# Nanobody substitutions against an Alkaliphilus ELM2 domain-containing protein

A cysteine on a β-strand marks this site on the target, an ELM2 domain-containing protein from Alkaliphilus. The starting nanobody covers it with CDR1 and CDR2, while CDR3 reaches a nearby helix. All structures and binding effects here are computed predictions, not measurements.

Target sequence: MMELQLAKNKLVADNYTCVVVSKGVVCYTSVEKGIKPLMLPLMQDKNIFSNMVLADKIIGKAAALLVIYSGITKVYADTMSSEAKKIFEKNNVHYEYQVEVPYILNRDKTSICPIEKLVEKIDSPDDAYNEIKEFLIK

Starting binder: EVQLVESGGGLVQPGGSLRLSCVGSGRTDDISVMGWYRQAPGQEPEFLARILSNGSTNYADSVKGRFTISRDLAKSTVYLQMDYLKPEDTAVYYCNALGPHDPYIAWGQGTQVTVSS

Predicted complex (target, then binder):
């Protein structure tokens, strides 16, 4: 069974928000929302997800830049933003999704997600990581 | 929580060998990935090798062919066999562990390896 299918199945079956798989092993799972499932491990070990496969409930531009930063090579999302797709196309990351949306909204659906706004004009994965890190530790 | 303790470091001549050990205690049955890193002063940690819970391994190109990661499940221990050591291998060596049910990364305190004549 392909690693991406394993990650997707685990995400859906066990209602996780984030699942990372490598070589047939479920390496990491989270039920936390937002960017924290990826950021917190990456802040401790930039290489922790290198060459692994991600399934996530929602992938916007910020998560897409973190995927590039981390070295994740394949992704699945229930919901993917149009900007995330562009980033994956540009960087040759394999991606699949159920639903495409133009924007990732905040929890109340009243405006664009704050993290998405933070990285709106950022195209560098390293810059995105640094900006998101600064936002989280404040 | 998982605690990790590295050992086996020391002084060795160029061309020599060392075997590092990383002994885990606590909730070691949840660990999905264990890895070895090294860090010289003022540098970011350098990834060396990892071993997954199913035995699969990955190596950094800089050490492939010289370093071997292995494990002893009965002892909750991961090893790094280092052969043909060079002065540039001098560093503090750390192990870490990641578990899917405890999403933080545990790090050991490190063991010094010095390769010098």
């Amino acid at each position: 069974m392909m690693e991406l299918q394993l990650a997707k199945n685990k995400l859906v079956a066990d209602n996780y928000t984030c699942v990372v798989v490598s070589k047939g092993v479920v390496c990491y799972t989270s039920v936390e929302k937002g960017i924290k499932p990826l950021m917190l491990p990456l802040m401790q070990d930039k290489n922790i997800f290198s060459n692994m496969v991600l399934a996530d409930k929602i992938i916007g531009k910020a998560a897409a830049l973190l995927v590039i930063y981390s070295g994740i090579t394949k992704v699945y999302a229930d919901t993917m933003s149009s900007e995330a797709k562009k980033i994956f196309e540009k960087n040759n990351v394999h991606y699949e999704y159920q639903v495409e949306v133009p924007y990732i909204l905040n929890r109340d659906k009243t405006s664009i997600c704050p993290i998405e706004k933070l990285v709106e004009k950022i195209d560098s994965p390293d810059d995105a990581y640094n900006e998101i890190k600064e936002f989280l530790i404040k | 929580e998982v605690q990790l303790v590295e050992s086996g470091g020391g002084l060795v001549q160029p061309g020599g060998s060392l075997r590092l050990s990383c002994v885990g205690s606590g909730r070691t049955d949840d660990i999905s990935v264990m890895g070895w890193y090294r860090q010289a002063p003022g540098q970011e940690p350098e990834f060396l090798a990892r071993i997954l819970s199913n035995g699969s391994t990955n190596y950094a190109d800089s050490v492939k062919g010289r370093f071997t990661i292995s494990r002893d499940l009965a002892k909750s221990t991961v090893y790094l066999q280092m052969d043909y050591l060079k002065p540039e291998d001098t560093a503090v060596y750390y192990c870490n562990a990641l578990g899917p049910h405890d999403p933080y990364i545990a790090w050991g305190q490190g063991t010094q390896v010095t390769v010098s004549s």

Numbering is sequential along each chain and follows no antibody scheme. The baseline is the best design so far.

## Trial 1: D102S

Binder Asp102, in CDR3, has no stable contact with the target. The D102S variant's predicted engagement intensifies greatly, and it becomes the baseline. Ser102 hydrogen-bonds to target Tyr28 and rests against Tyr28 and Ser30. A small, neutral side chain probably settles here more easily than a carboxylate.

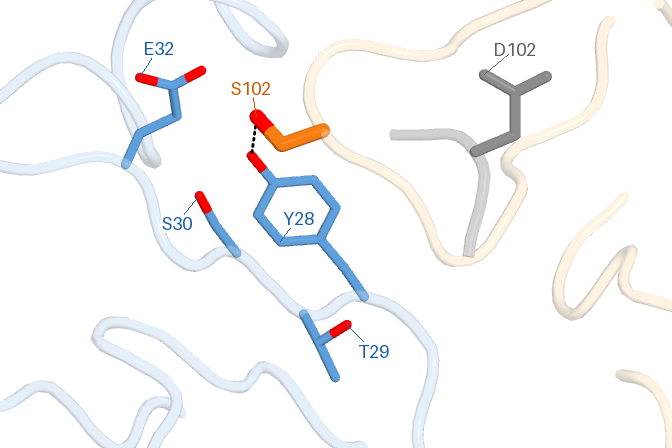
D102S near target Tyr28, Thr29 and Ser30, with the old side chain (gray) overlaid on the new (orange) and target residues in blue. Dashes in these pictures mark polar contacts in a single prediction; only those that persist from model to model count as bonds in the text.

## Trial 2: L52Y, S56R, N96D

In CDR2, Leu52 covers target Ser22, Val25 and Cys27, and Ser56 touches target Lys23. CDR3's Asn96 hydrogen-bonds to target Asp45. Computed for these substitutions: much weaker binding. Tyr52 adds a hydrogen bond to target Ser22, but Asp96 puts a negative charge beside Asp45, which loses its bond to binder Tyr37. Repulsion is a plausible cause, though it is not tested alone.

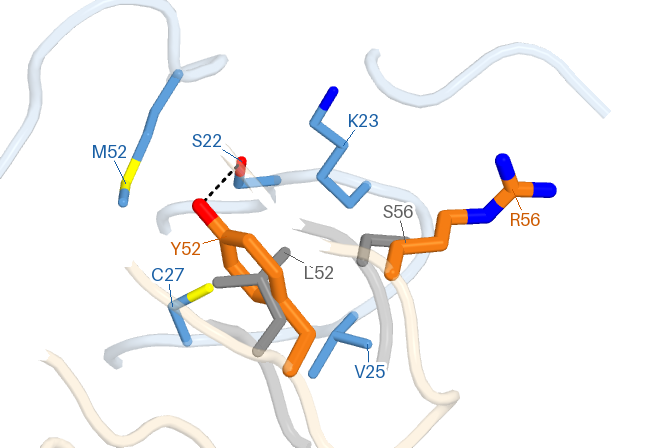
L52Y and S56R near target Ser22, Lys23, Val25 and Cys27.

## Trial 3: S32T, N58D, Y104F

CDR1's Ser32 touches target Cys27 and bonds to the Val26 backbone. CDR2's Asn58 grazes target Lys23, and CDR3's Tyr104 has no lasting contact. With these substitutions, the binder is predicted to bind more tightly, and all are carried forward. Thr32 bonds to the Cys27 backbone, Asp58 stays peripheral, and Phe104 meets target Tyr28, Leu40 and Pro41. Added nonpolar contact may explain the joint gain.

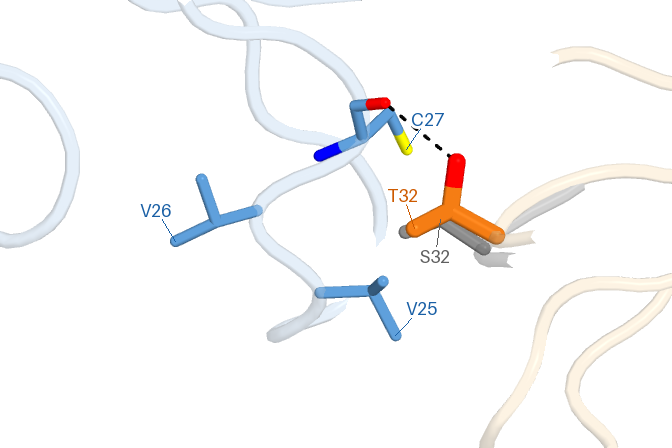
S32T beside target Val25, Val26 and Cys27.

## Trial 4: I105L

CDR3's Ile105 sits against target Pro41, Gln44 and Ile48, with its backbone bonded to Gln44. I105L is expected to worsen binding. Leu105 reaches only Gln44, suggesting that isoleucine's branching suits this patch better than an equally hydrophobic isomer does.

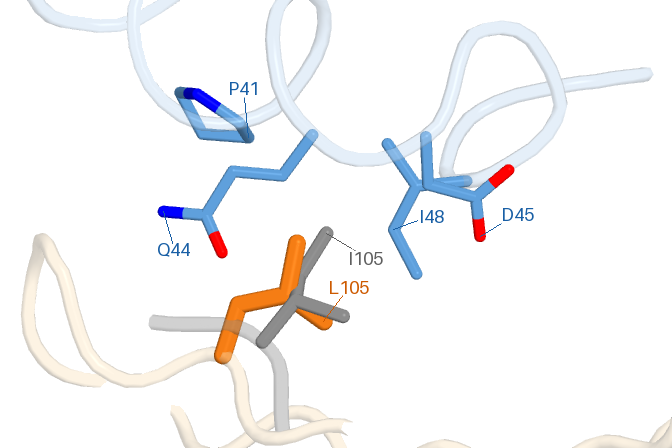
I105L near target Pro41, Gln44 and Ile48.

## Trial 5: T32S

Binder Thr32 touches target Cys27 and bonds to its backbone. Against the baseline, the T32S reversion loses on predicted affinity. Serine keeps both interactions, but binder Leu98 slips off Cys27. Threonine's methyl group may therefore steady the surrounding packing.

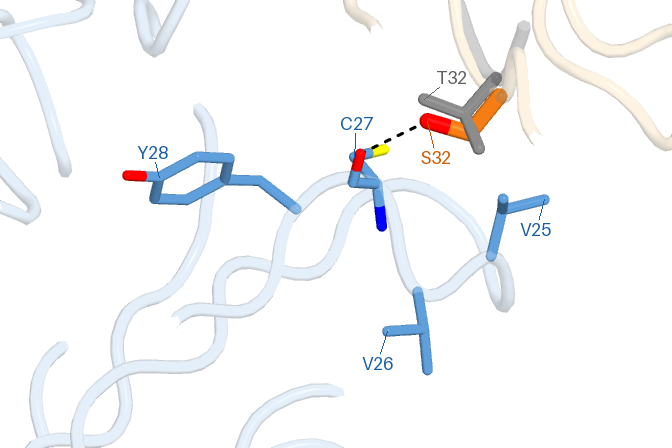
T32S beside target Val25 through Tyr28.

## Trial 6: V33N, N96R, L98M

CDR1's Val33 touches target Cys27. In CDR3, Asn96 bonds to target Asp45, and Leu98 spans target Cys27, Tyr28 and Ile48. This variant's modelled engagement fades sharply. Arg96 forms a salt bridge with Asp45, yet Asn33 hardly reaches Cys27, and binder Met98 and Leu52 lose it. Uncovering the cysteine may outweigh the new charge pair, although the substitutions cannot be judged separately.

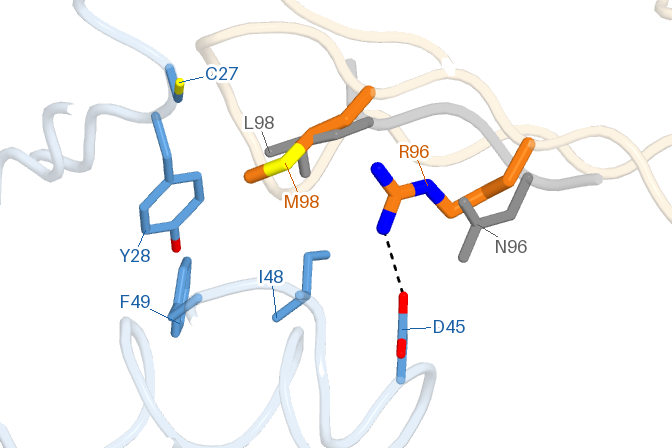
L98M and N96R near target Cys27, Tyr28, Asp45 and Ile48.

## Trial 7: S56A

Binder Ser56 lies against target Lys23. Computed for S56A: essentially unaltered binding, so the baseline keeps serine. Alanine makes the same contact, suggesting that the hydroxyl contributes little.

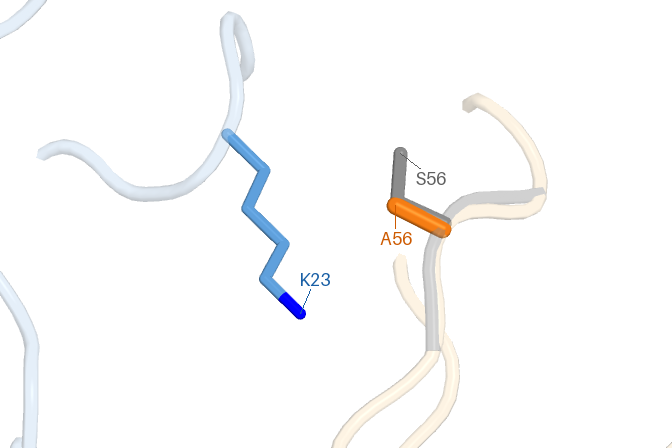
S56A beside target Lys23.

## Trial 8: R50Q, S53I, N96Y

CDR2's Arg50 hydrogen-bonds to target Asn47 and Ser50 and leans on target Met52. Binder Ser53 grazes target Val25, and binder Asn96 bonds to target Asp45. With these substitutions, the binder is predicted to bind far less tightly. Its position on the target is too uncertain for new contacts to be read. Losing both the arginine and the asparagine is a possible cause.

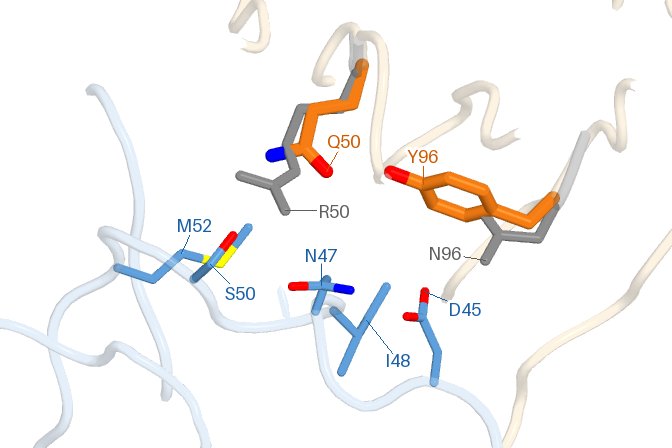
R50Q and N96Y overlaid on the earlier pose, near target Asp45, Asn47, Ser50 and Met52.

## Trial 9: L52S, L98F, F104L

Binder Leu52 and Leu98 both touch target Cys27, while binder Phe104 meets target Tyr28, Leu40 and Pro41. Replacing them together is expected to worsen binding greatly. Ser52 retains only target Val25, Phe98 misses Tyr28, and Leu104 merely brushes target Gln44. Binder Thr32 also releases Cys27, so the loss probably reflects poorer packing across the site.

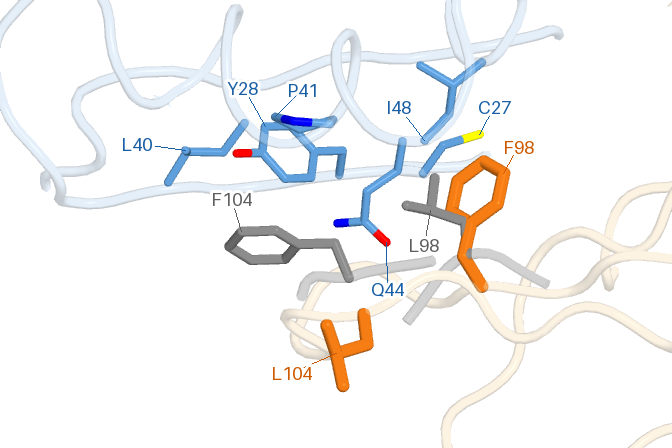
L98F and F104L near target Cys27, Tyr28, Leu40, Pro41 and Ile48.

## Trial 10: N96F

Binder Asn96 offers its amide to target Asp45. Against the baseline, the N96F variant loses heavily on predicted affinity. Phe96 contacts target Ile48 but cannot supply the hydrogen bond, and binder Leu98 leaves target Cys27 and Tyr28. The ring likely deprives Asp45 of a partner while crowding nearby residues.

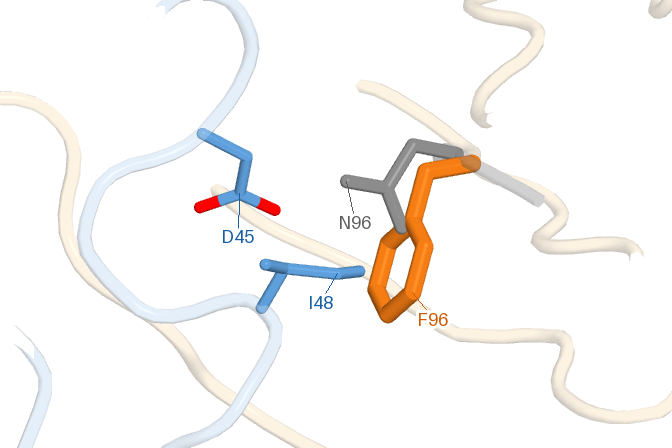
N96F near target Asp45 and Ile48.

## Trial 11: I105S

Binder Ile105 fits against target Pro41, Gln44 and Ile48. The I105S variant's predicted engagement fades greatly. Ser105 makes no persistent contact, presumably because it is too short and polar for the patch. The penalty exceeds that for leucine, which preserves some contact.

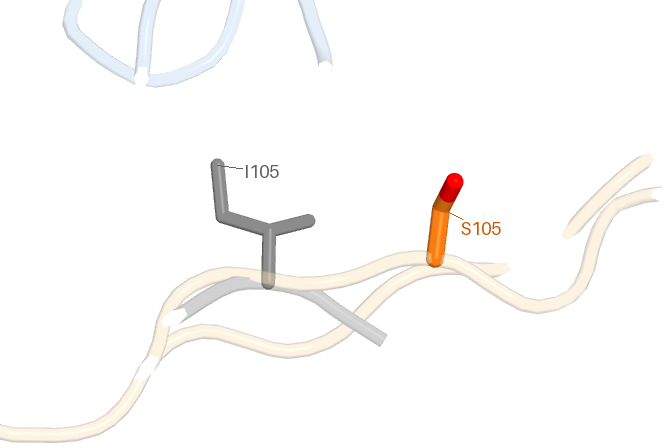
I105S with the old binder overlaid on the new pose and no target residue close enough to draw.

## Trial 12: L52D

Binder Leu52 lies across target Ser22, Val25 and Cys27. Computed for L52D: much weaker binding. Asp52 only skims target Ser22, Lys23 and Val25, forming no salt bridge with the lysine. A carboxylate is probably too costly to strip of water against this largely nonpolar surface.

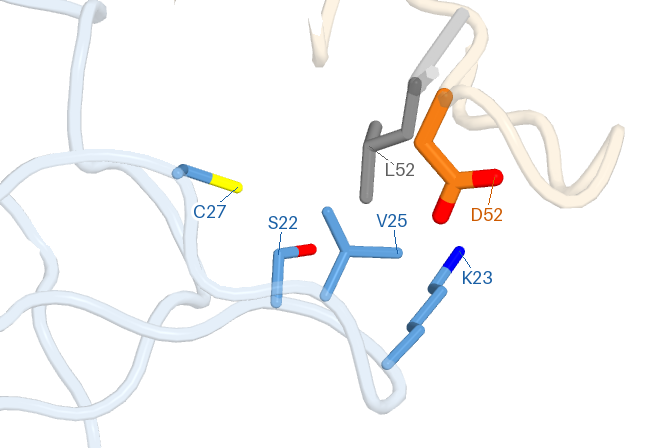
L52D near target Ser22, Lys23, Val25 and Cys27.

## Trial 13: L98F

Binder Leu98 contacts target Cys27, Tyr28 and Ile48. With L98F alone, the binder is predicted to bind less tightly. Phe98 keeps Cys27 and Ile48 but loses Tyr28, and binder Thr32 and Leu52 come off the cysteine. The larger ring seems to hold its place at their expense.

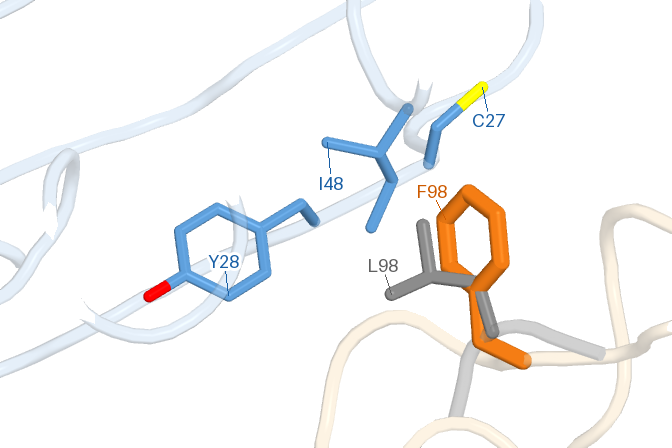
L98F near target Cys27, Tyr28 and Ile48.

## Trial 14: H101R

CDR3's His101 has no consistent target contact. H101R is expected to improve binding and joins the baseline. Arg101 only brushes target Thr29, but binder Pro100 gains backbone hydrogen bonding to Thr29, and binder Thr32 reaches target Val25. The effect may be indirect, through loop shape. Those contacts also appear in poorer variants, so they do not fully explain the gain.

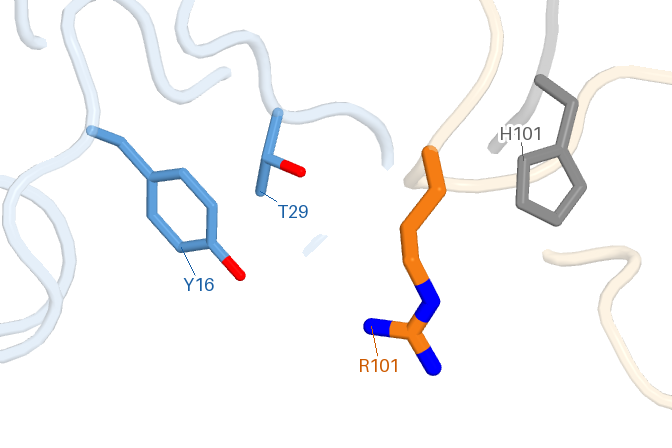
H101R near target Tyr16 and Thr29, with the old binder overlaid on the new pose.

## Trial 15: R50H

Binder Arg50 bonds to the target's Asn47 and Ser50 backbones and Ser50 side chain, and rests on target Met52. Against the baseline, R50H loses by a wide margin on predicted affinity. His50 touches only target Ile48, and binder Asp58 loses a salt bridge to target Lys23. Histidine likely lacks the reach and the array of hydrogen-bond donors needed to hold this target loop.

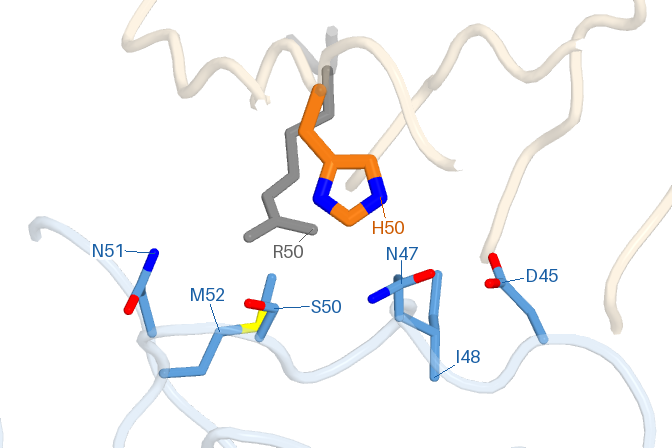
R50H near target Asn47, Ile48, Ser50 and Met52.

## The best design

The best design carries S32T, N58D, H101R, D102S and Y104F. Its predicted binding is far better than the starting binder's, and its interface is modelled with confidence.

Final binder: EVQLVESGGGLVQPGGSLRLSCVGSGRTDDITVMGWYRQAPGQEPEFLARILSNGSTDYADSVKGRFTISRDLAKSTVYLQMDYLKPEDTAVYYCNALGPRSPFIAWGQGTQVTVSS

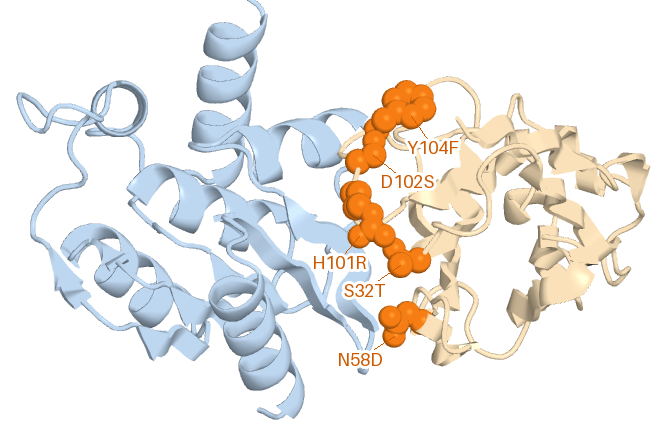
The final complex, with the target pale blue, the binder pale orange and the substituted side chains as orange spheres.

## What this target wants

The predictions favor closely fitting aliphatic side chains on the target's nonpolar patches: binder Leu52 over target Val25 and Cys27, binder Leu98 on target Tyr28 and Ile48, and binder Ile105 against target Pro41, Gln44 and Ile48. Threonine is preferred to serine at binder position 32, beside the cysteine.

For polar contacts, they favor the long binder Arg50 at the target's Asn47–Ser50 loop, the compact amide of binder Asn96 at target Asp45, and a small, neutral binder Ser102 by target Tyr28. Elsewhere on the binder, Arg101 helps for unclear reasons and position 56 tolerates alanine. The individual contributions of Asp58 and Phe104 remain unresolved.

On the binder, the predictions argue against an acid at 52 or 102, a bulky ring at 96 or 98, a shorter side chain at 50, and a smaller or differently branched one at 105.